The target is mRNA interferase.

Target sequence: MPEYKRGDVWLANLNPVTGSEQGRTRPVIIIQNEIANEYSPVVIIAAMTTTVGSQKYPTEVHVSAPEGGLRRDSVILLNQIRTIDKKRLIERWGRLSPKTMKKLDEALKISLGLVPL

Starting nanobody, numbered sequentially along its chain: DVQLVESGGGLVQPGGSLRLSCAASGRITSSNPMGWFRQAPGKEREFVVAIYGSGSTDDAVSLEGRFTISRDNAKNTVYLQINSLRPEDTAVYYCASSRDPDDDYALVEINYDYWGQGTLVTVSS

Folding the sequences together gives this model.
């Protein structure tokens, strides 16, 4: 049985999508609590994309390869949060460090309006 | 219609070099990621190298930098330079391209929409 943990990096199929939503197959990070990870048929994830732009936003977290099993430097997009069925998860690549997860938690609070900018 | 046509495969000696070509046609341009994959007998197809619209490249770490991709935009062609060939490099080499321009995980095989027929590279033992 697959084990799903907060901070795990998974390859996931995000299609279909509409508009500016991140789609296609790409790495995602599980941000859901561990009780839901164990019992729910769904997980809450944030999408990742490659690191190309020069601008940084407070809802973005940069991660250098090979952390989390990434083969490219990547950006976690805390403004691209989705609830997806676990069947969309294809392959576990690794897990982010506790330090990266602290940065992710702050970006998530900002994205959800739980703290002031 | 998109077509990807590989060429340059053949029989080579260990330690030798070979350059493969992939000519792209149709809607594929220098903005589209292109990559090379290979499949050895009895094995799953594996990522080799890719080039992004930005010109940046990515390669499989296990190949120790022996595989280099380049692009000639005027000819809409990508090249795979293979150096220090070893018998384990014997495989069918496939060129592939994504219809999405730029930046998203060219090492992920299922993101590639178009595939060439493959060209066989045989390294004598």
């Amino acid at each position: 049985m697959p084990e799903y943990k907060r901070g795990d990096v998974w390859l996931a199929n995000l299609n279909p999508v509409t508009g500016s939503e991140q789609g296609r197959t790409r790495p995602v990070i599980i941000i859901q609590n561990e009780i839901a990870n164990e019992y729910s048929p769904v997980v809450i994830i944030a999408a990742m994309t490659t690191t190309v732009g020069s601008q940084k936003y407070p809802t973005e977290v940069h991660v250098s390869a090979p952390e989390g099993g990434l083969r490219r430097d990547s950006v976690i997009l805390l403004n691209q949060i989705r609830t997806i069925d676990k069947k969309r998860l294809i392959e576990r690549w690794g897990r982010l460090s506790p330090k990266t997860m602290k940065k992710l938690d702050e970006a998530l609070k900002i994205s959800l309006g739980l703290v002031p900018l | 219609d998109v077509q990807l046509v590989e060429s340059g495969g053949g029989l080579v000696q260990p330690g030798g070099s070979l350059r493969l070509s992939c000519a792209a046609s149709g809607r594929i341009t220098s903005s589209n990621p292109m990559g090379w994959f290979r499949q050895a007998p009895g094995k799953e197809r594996e990522f080799v190298v890719a080039i992004y619209g930005s010109g940046s490249t990515d390669d499989a770490v296990s190949l120790e930098g022996r595989f280099t991709i380049s692009r000639d935009n005027a000819k809409n062609t990508v090249y795979l330079q293979i150096n220090s060939l070893r018998p384990e490099d014997t495989a069918v080499y496939y060129c592939a391209s994504s219809r999405d321009p730029d930046d998203d995980y060219a090492l992920v095989e299922i993101n590639y929409d178009y595939w060439g027929q493959g060209t066989l590279v045989t390294v004598s033992s």

All structures and binding outcomes described here come from computation rather than measurement.

What happens when the nanobody's CDR3 takes the change Asn111His? Asn111 lies against the target's Arg24 and Thr25, with backbone-mediated hydrogen bonds to both.

Result: Predicted affinity decreases, and the starting design remains the current lead. The variant cannot be placed reliably on the target; the larger histidine ring may fit poorly where a short polar group sits.

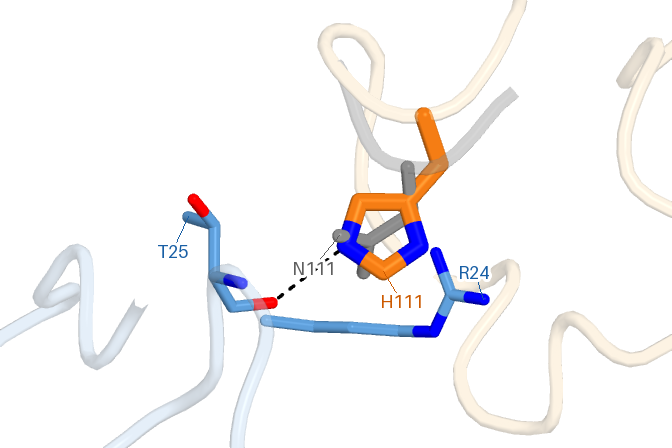
Asn111His beside target Arg24 and Thr25, with the old side chain gray, the new one orange and target residues blue. Dashes in these pictures mark polar contacts in a single prediction; the discussion ignores those that don't recur across predictions.

How does Leu107Ile fare? This CDR3 leucine rests against the target's Arg71 and Trp93.

Result: Predicted affinity is essentially unchanged, and leucine stays. Ile107 keeps the Arg71 contact but not that with Trp93, suggesting some tolerance for a differently branched hydrophobic side chain.

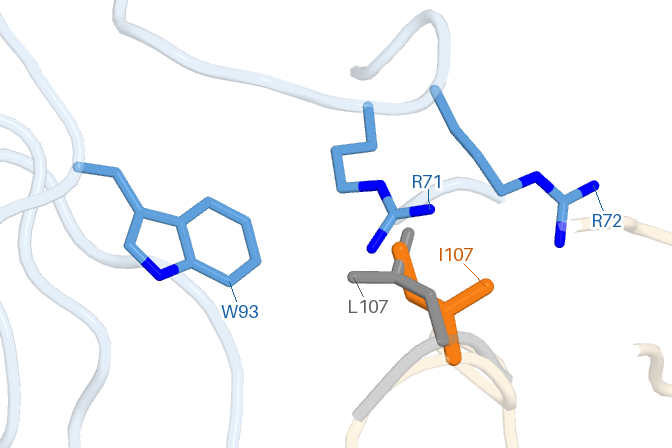
Leu107Ile with target Arg71, Arg72 and Trp93.

What follows from Ala106Leu, at a CDR3 position with no consistent target contact?

Result: Predicted affinity increases greatly, and this design becomes the current lead. Leu106 has no consistent contact either, so any effect is probably indirect, perhaps through loop shape. Elsewhere, binder Asp58 gains a hydrogen bond to target Thr50, while Asp59 and Val61 engage target Arg72. Binder Tyr52 stops packing against that arginine, and CDR3 loses hydrogen bonds to target Thr49 and Ser74.

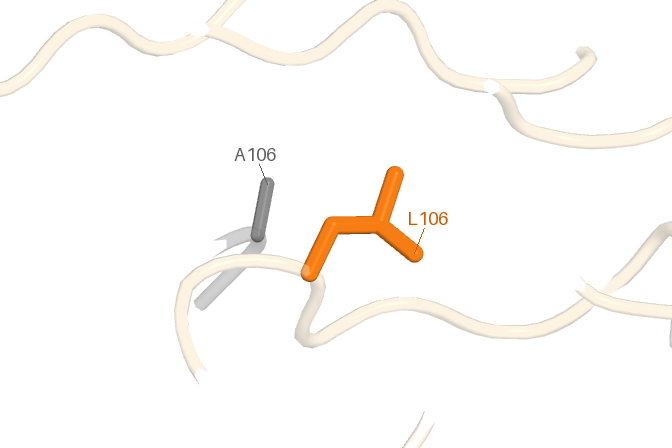
Ala106Leu, with no target residue near enough to be drawn.

With Leu106 carried forward, what does Ile110Ser do? Ile110, in CDR3, leans on Thr25 in a target strand.

Result: The change is predicted to impair binding and is dropped. Ser110 only grazes target Arg24 and Thr25, although binder Asn111 gains packing against Thr25. Serine probably offers too little nonpolar surface to replace isoleucine.

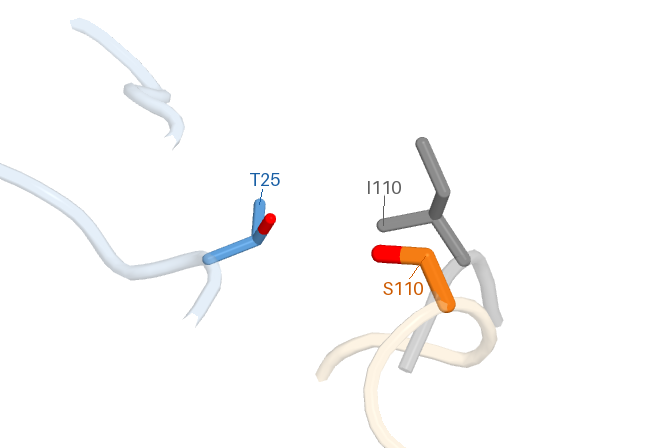
Ile110Ser next to target Thr25.

The CDR3 residue Tyr105 lies across the target's Arg26, Pro27, Thr49 and Thr50. What is the effect of Tyr105Met?

Result: Predicted affinity decreases sharply, so tyrosine stays. No dependable binding arrangement emerges. A flexible methionine may be unable to cover this patch as a broad aromatic ring does.

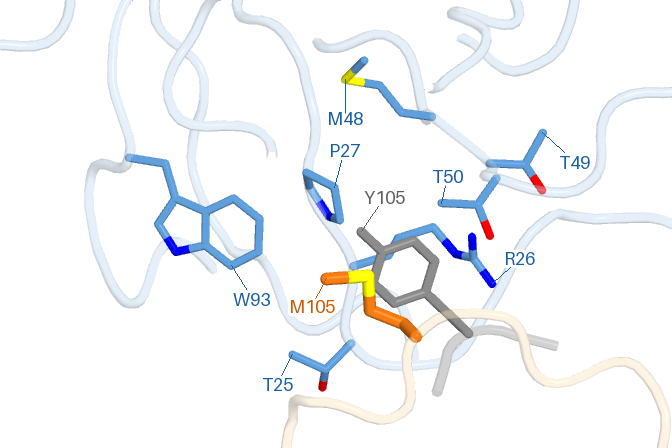
Tyr105Met among target residues including Arg26, Pro27, Thr49 and Thr50.

What if Tyr105Met is paired with Leu107Glu? Beside Tyr105's patch, binder Leu107 now touches target Thr50, Arg71 and Arg72, with a backbone hydrogen bond to Arg71.

Result: The pair is predicted to impair binding severely, and the current lead stands. The complex is too uncertain to assign contacts. Since Tyr105Met is very damaging alone, the glutamate's own effect is unknown, beyond its failure to rescue the design.

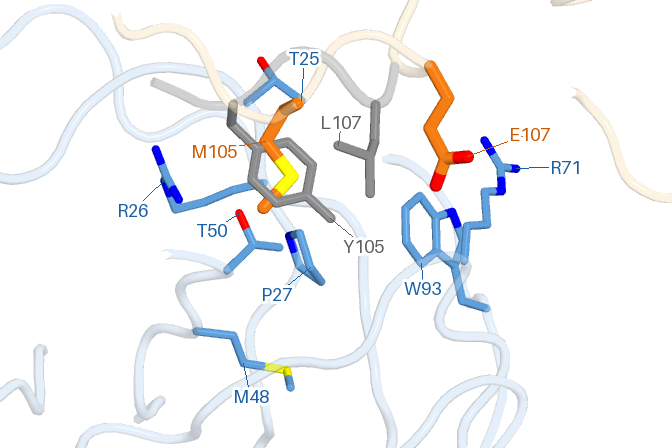
Tyr105Met and Leu107Glu near target Arg26, Pro27, Thr50, Arg71 and Trp93.

Asp100, also in CDR3, makes no lasting contact with the target. How does Asp100Glu compare with the current lead?

Result: Predicted affinity decreases, and the change is set aside. Glu100 reaches target Arg24, and CDR3 regains its hydrogen bonds to target Thr49 and Ser74. However, binder Asp58 loses its bond to target Thr50, and the Asp59 salt bridge and Val61 packing with target Arg72 disappear. These losses may outweigh the gains.

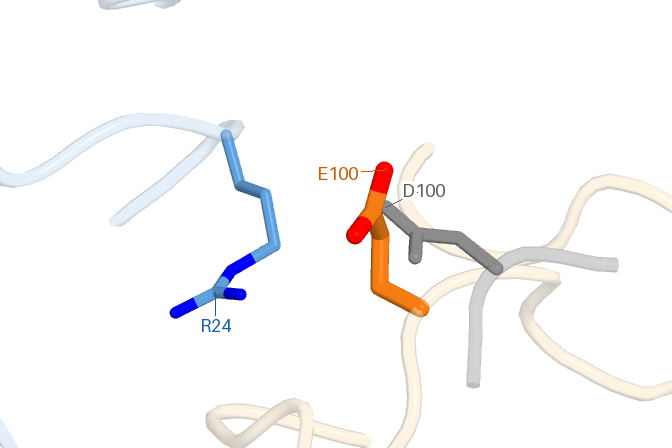
Asp100Glu beside target Arg24.

In CDR2, Ser56 brushes the target's Val52, while Thr57 has no regular partner. What do Ser56Leu and Thr57Leu do together?

Result: Predicted affinity holds about level, and neither is kept. Binder Leu56 and Tyr52 settle against target Val52, which Leu57 just reaches, but Leu107 loses its packing against target Arg71. The added hydrophobic contact may merely offset that loss.

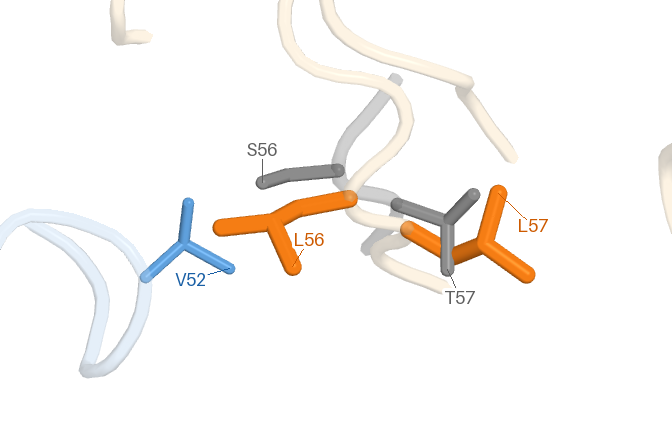
Ser56Leu and Thr57Leu with target Val52.

What comes of Asp58Phe? This CDR2 aspartate hydrogen-bonds to target Thr50 and sits against target Arg72 in a salt bridge.

Result: There is a large decrease in predicted affinity, and aspartate stays. No trustworthy placement is found. Phenylalanine's side chain can form neither polar interaction, which plausibly contributes.

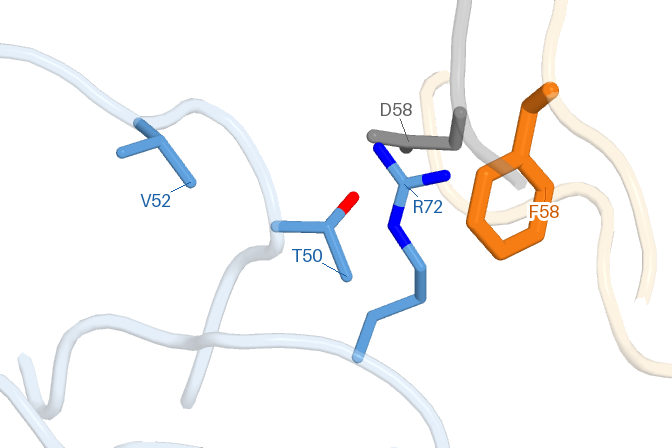
Asp58Phe with target Thr50, Val52 and Arg72.

What about Asp58Arg, which reverses the charge facing the same target residues, Thr50 and Arg72?

Result: Predicted affinity decreases, and the current lead is retained. Arg58 hydrogen-bonds to the backbone of target Thr50, and binder Asn111 gains packing against target Thr25. Losing the Arg72 salt bridge is the likely cost, perhaps softened by the new hydrogen bond.

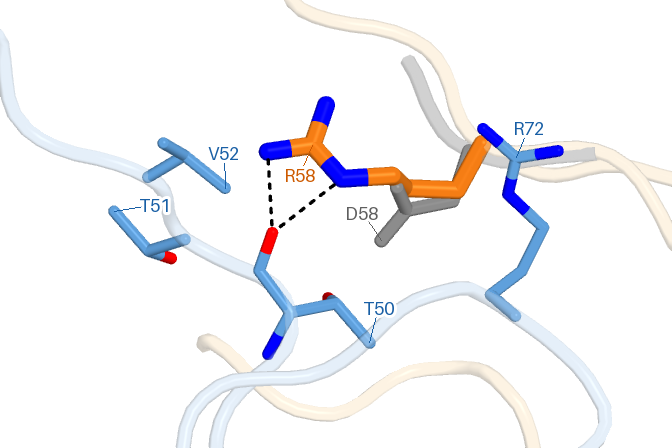
Asp58Arg with target Thr50, Thr51, Val52 and Arg72.

Asp59 in CDR2 holds target Arg72 by a salt bridge and a backbone hydrogen bond, and Asp104 in CDR3 forms a salt bridge with target Arg26. How does a design with Asp59Glu and Asp104Arg fare?

Result: These changes are predicted to impair binding greatly and are discarded. The bound arrangement is unresolved. Repulsion between Arg104 and target Arg26 is plausible, but neither change is tested alone.

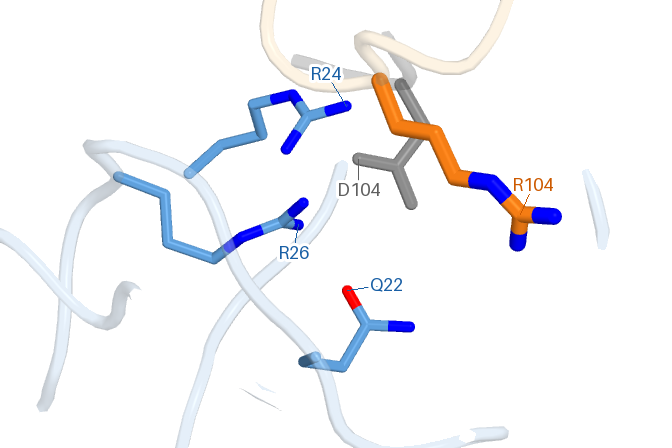
Asp104Arg, overlaid on the earlier design's pose, with target Gln22, Arg24 and Arg26.

What happens with Asp103Asn and Tyr105Arg? In CDR3, Asp103 lies against target Arg24 in a salt bridge, and Tyr105 covers the target patch around Arg26 and Pro27.

Result: Predicted affinity decreases steeply, leaving the current lead in place. New contacts cannot be read reliably. Together the changes remove a ring and make the loop more positive, which probably suits this arginine-rich surface poorly.

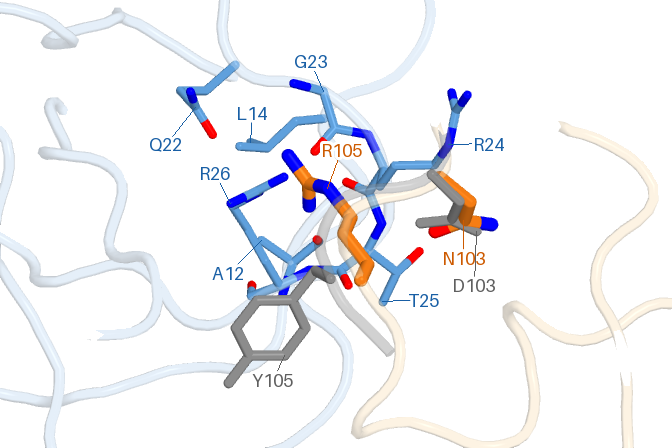
Asp103Asn and Tyr105Arg, superimposed on the earlier design's pose, near target Arg24, Thr25 and Arg26.

How do Asp104Glu and Tyr105Asn act together? Binder Asp104 pairs with target Arg26, which Tyr105 also touches along with target Pro27, Thr49 and Thr50.

Result: A large decrease in predicted affinity rules the pair out. The nanobody finds no well-defined position. Charge is preserved, so the missing ring or the longer acid may be responsible.

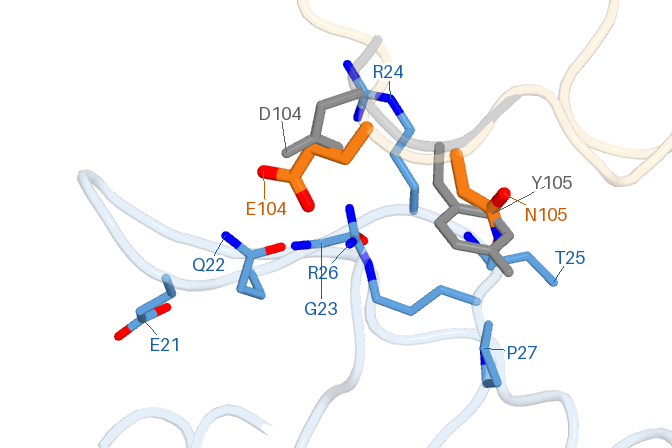
Asp104Glu and Tyr105Asn, placed on the earlier design's pose, near target Arg24, Thr25, Arg26 and Pro27.

What is the effect of Thr57Val with Asn111Asp? Thr57 in CDR2 has no stable contact, while Asn111 in CDR3 touches target Arg24 and hydrogen-bonds to the backbone of target Thr25.

Result: The pair is predicted to improve binding greatly, and this design becomes the current lead. Asp111 keeps those contacts, adding a salt bridge and backbone hydrogen bond to target Arg24 and a hydrogen bond to target Asn15. Val57 only skims target Arg72.

The nanobody also shifts. Its Tyr52 and Ser56 gain contacts with target Arg72 and its Asp104 bonds to the backbone of target Thr50, while its Asp58 bond to Thr50 is lost, along with the Asp59 salt bridge and Val61 packing at Arg72. Charge pairing at Arg24 is an attractive explanation, but neither change can be credited separately.

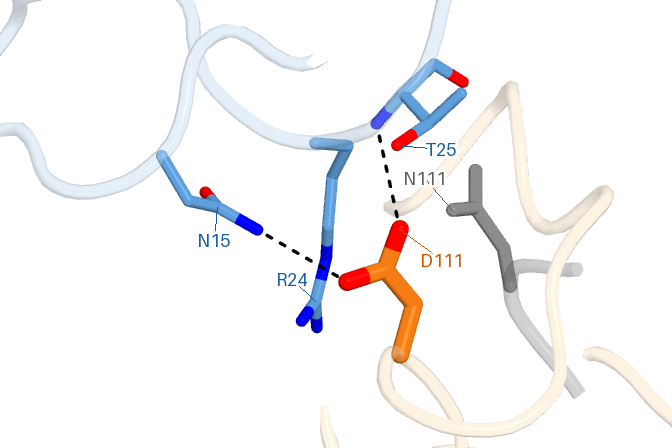
Asn111Asp with target Asn15, Arg24 and Thr25.

With Val57 and Asp111 now carried forward too, what does Ser98Thr do? This CDR3 serine makes only glancing contact with target Arg24.

Result: Predicted affinity decreases sharply, so serine stays. Thr98 touches Arg24 just as lightly, but binder Asp111 loses its salt bridge to that arginine as Asp113 gains one. Binder Tyr105 trades target Arg72 for Thr49 and Ser74. The extra methyl may rearrange the loop, though the contacts do not clearly explain so large a loss.

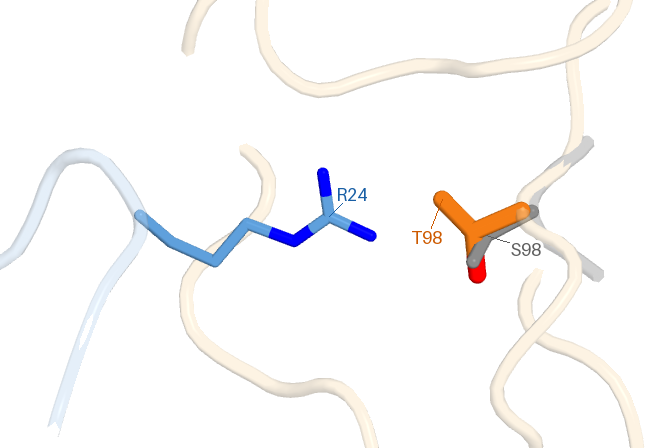
Ser98Thr beside target Arg24.

Binder Leu106 now rests on target Arg24, and Asp111 bonds with target Asn15, Arg24 and Thr25. What follows from Leu106Arg plus Asp111Leu?

Result: The combination is predicted to impair binding severely and is not adopted. No credible complex emerges. Adding a positive charge near target Arg24 while removing an acidic partner is probably unfavorable, though each change's share is unknown.

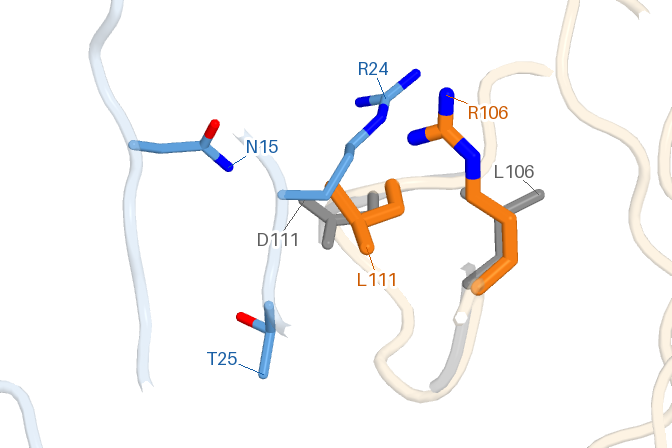
Leu106Arg and Asp111Leu, overlaid on the earlier design's pose, with target Asn15, Arg24 and Thr25.

How does Asp58Gln fare, given that this CDR2 aspartate forms a salt bridge with target Arg72?

Result: Predicted affinity decreases greatly, and aspartate is kept. Gln58 lies against Arg72 without the salt bridge, and binder Leu106 loses contact with target Arg24. The acid appears important, although charge alone cannot explain why arginine costs less in the earlier lead.

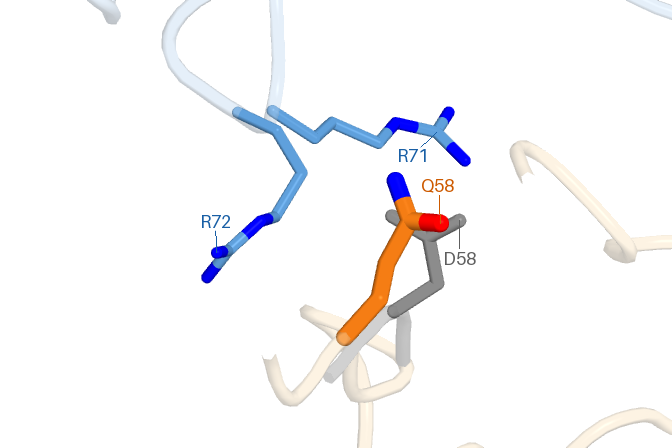
Asp58Gln with target Arg71 and Arg72.

What do Tyr52Leu and Tyr105His do together? Tyr52 in CDR2 leans on target Arg72, and Tyr105 in CDR3 spans target Arg26, Pro27, Thr50 and Arg72.

Result: They are predicted to impair binding greatly, so both tyrosines stay. The binding geometry is uncertain. Smaller side chains may cover the arginines less well, but the individual effects cannot be separated.

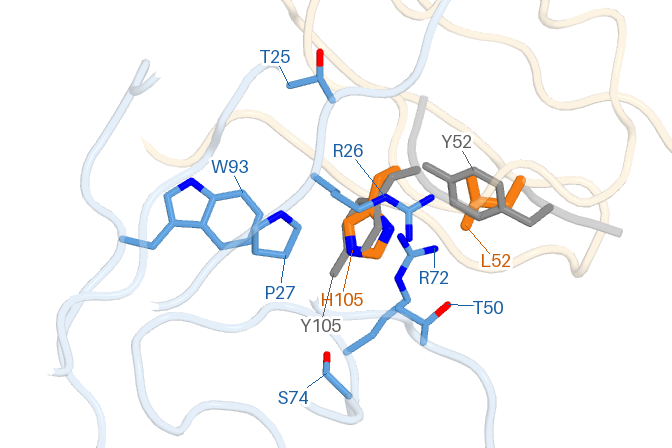
Tyr52Leu and Tyr105His near target Arg26, Pro27, Thr50 and Arg72.

The best design overall carries Thr57Val, Ala106Leu and Asn111Asp, with a confidently modelled interface and far higher predicted affinity than the start.

Final sequence: DVQLVESGGGLVQPGGSLRLSCAASGRITSSNPMGWFRQAPGKEREFVVAIYGSGSVDDAVSLEGRFTISRDNAKNTVYLQINSLRPEDTAVYYCASSRDPDDDYLLVEIDYDYWGQGTLVTVSS

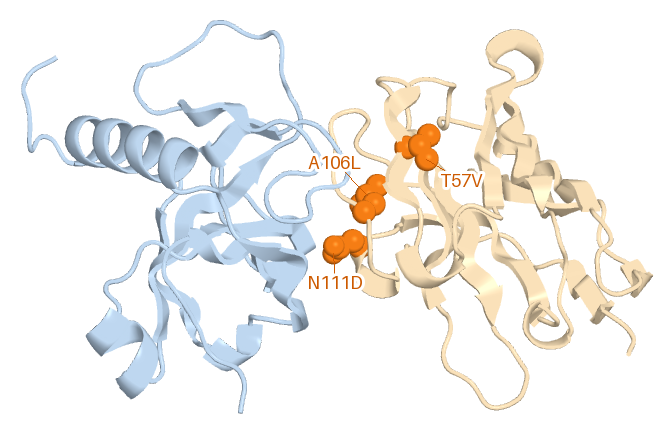
The whole final complex, with the target pale blue, the binder pale orange and side chains that differ from the start as orange spheres.

The predictions favor a binder that meets this target's arginines with short acidic side chains: Asp58 for Arg72, Asp59 for Arg71, Asp104 for Arg26, and Asp103 and Asp111 for Arg24. The evidence is most direct for Asp58, since the other acids are added or removed only in paired changes.

They also favor aromatic and hydrophobic packing among those charges. Binder Tyr105 covers the target's Arg26 and Pro27, and every design replacing it fares much worse. Binder Tyr52 meets target Arg72, Leu107 meets Trp93 and Val108 meets Thr25. Within the nanobody, leucine is preferred to alanine at 106 and isoleucine to serine at 110, while 107 accepts isoleucine and leucines at 56 and 57 bring no net gain.

The predictions argue against removing the interface acids, placing positive charges opposite the target's arginines, giving up the tyrosine at 105, or enlarging the binder's Ser98 or Asp100 by even one carbon.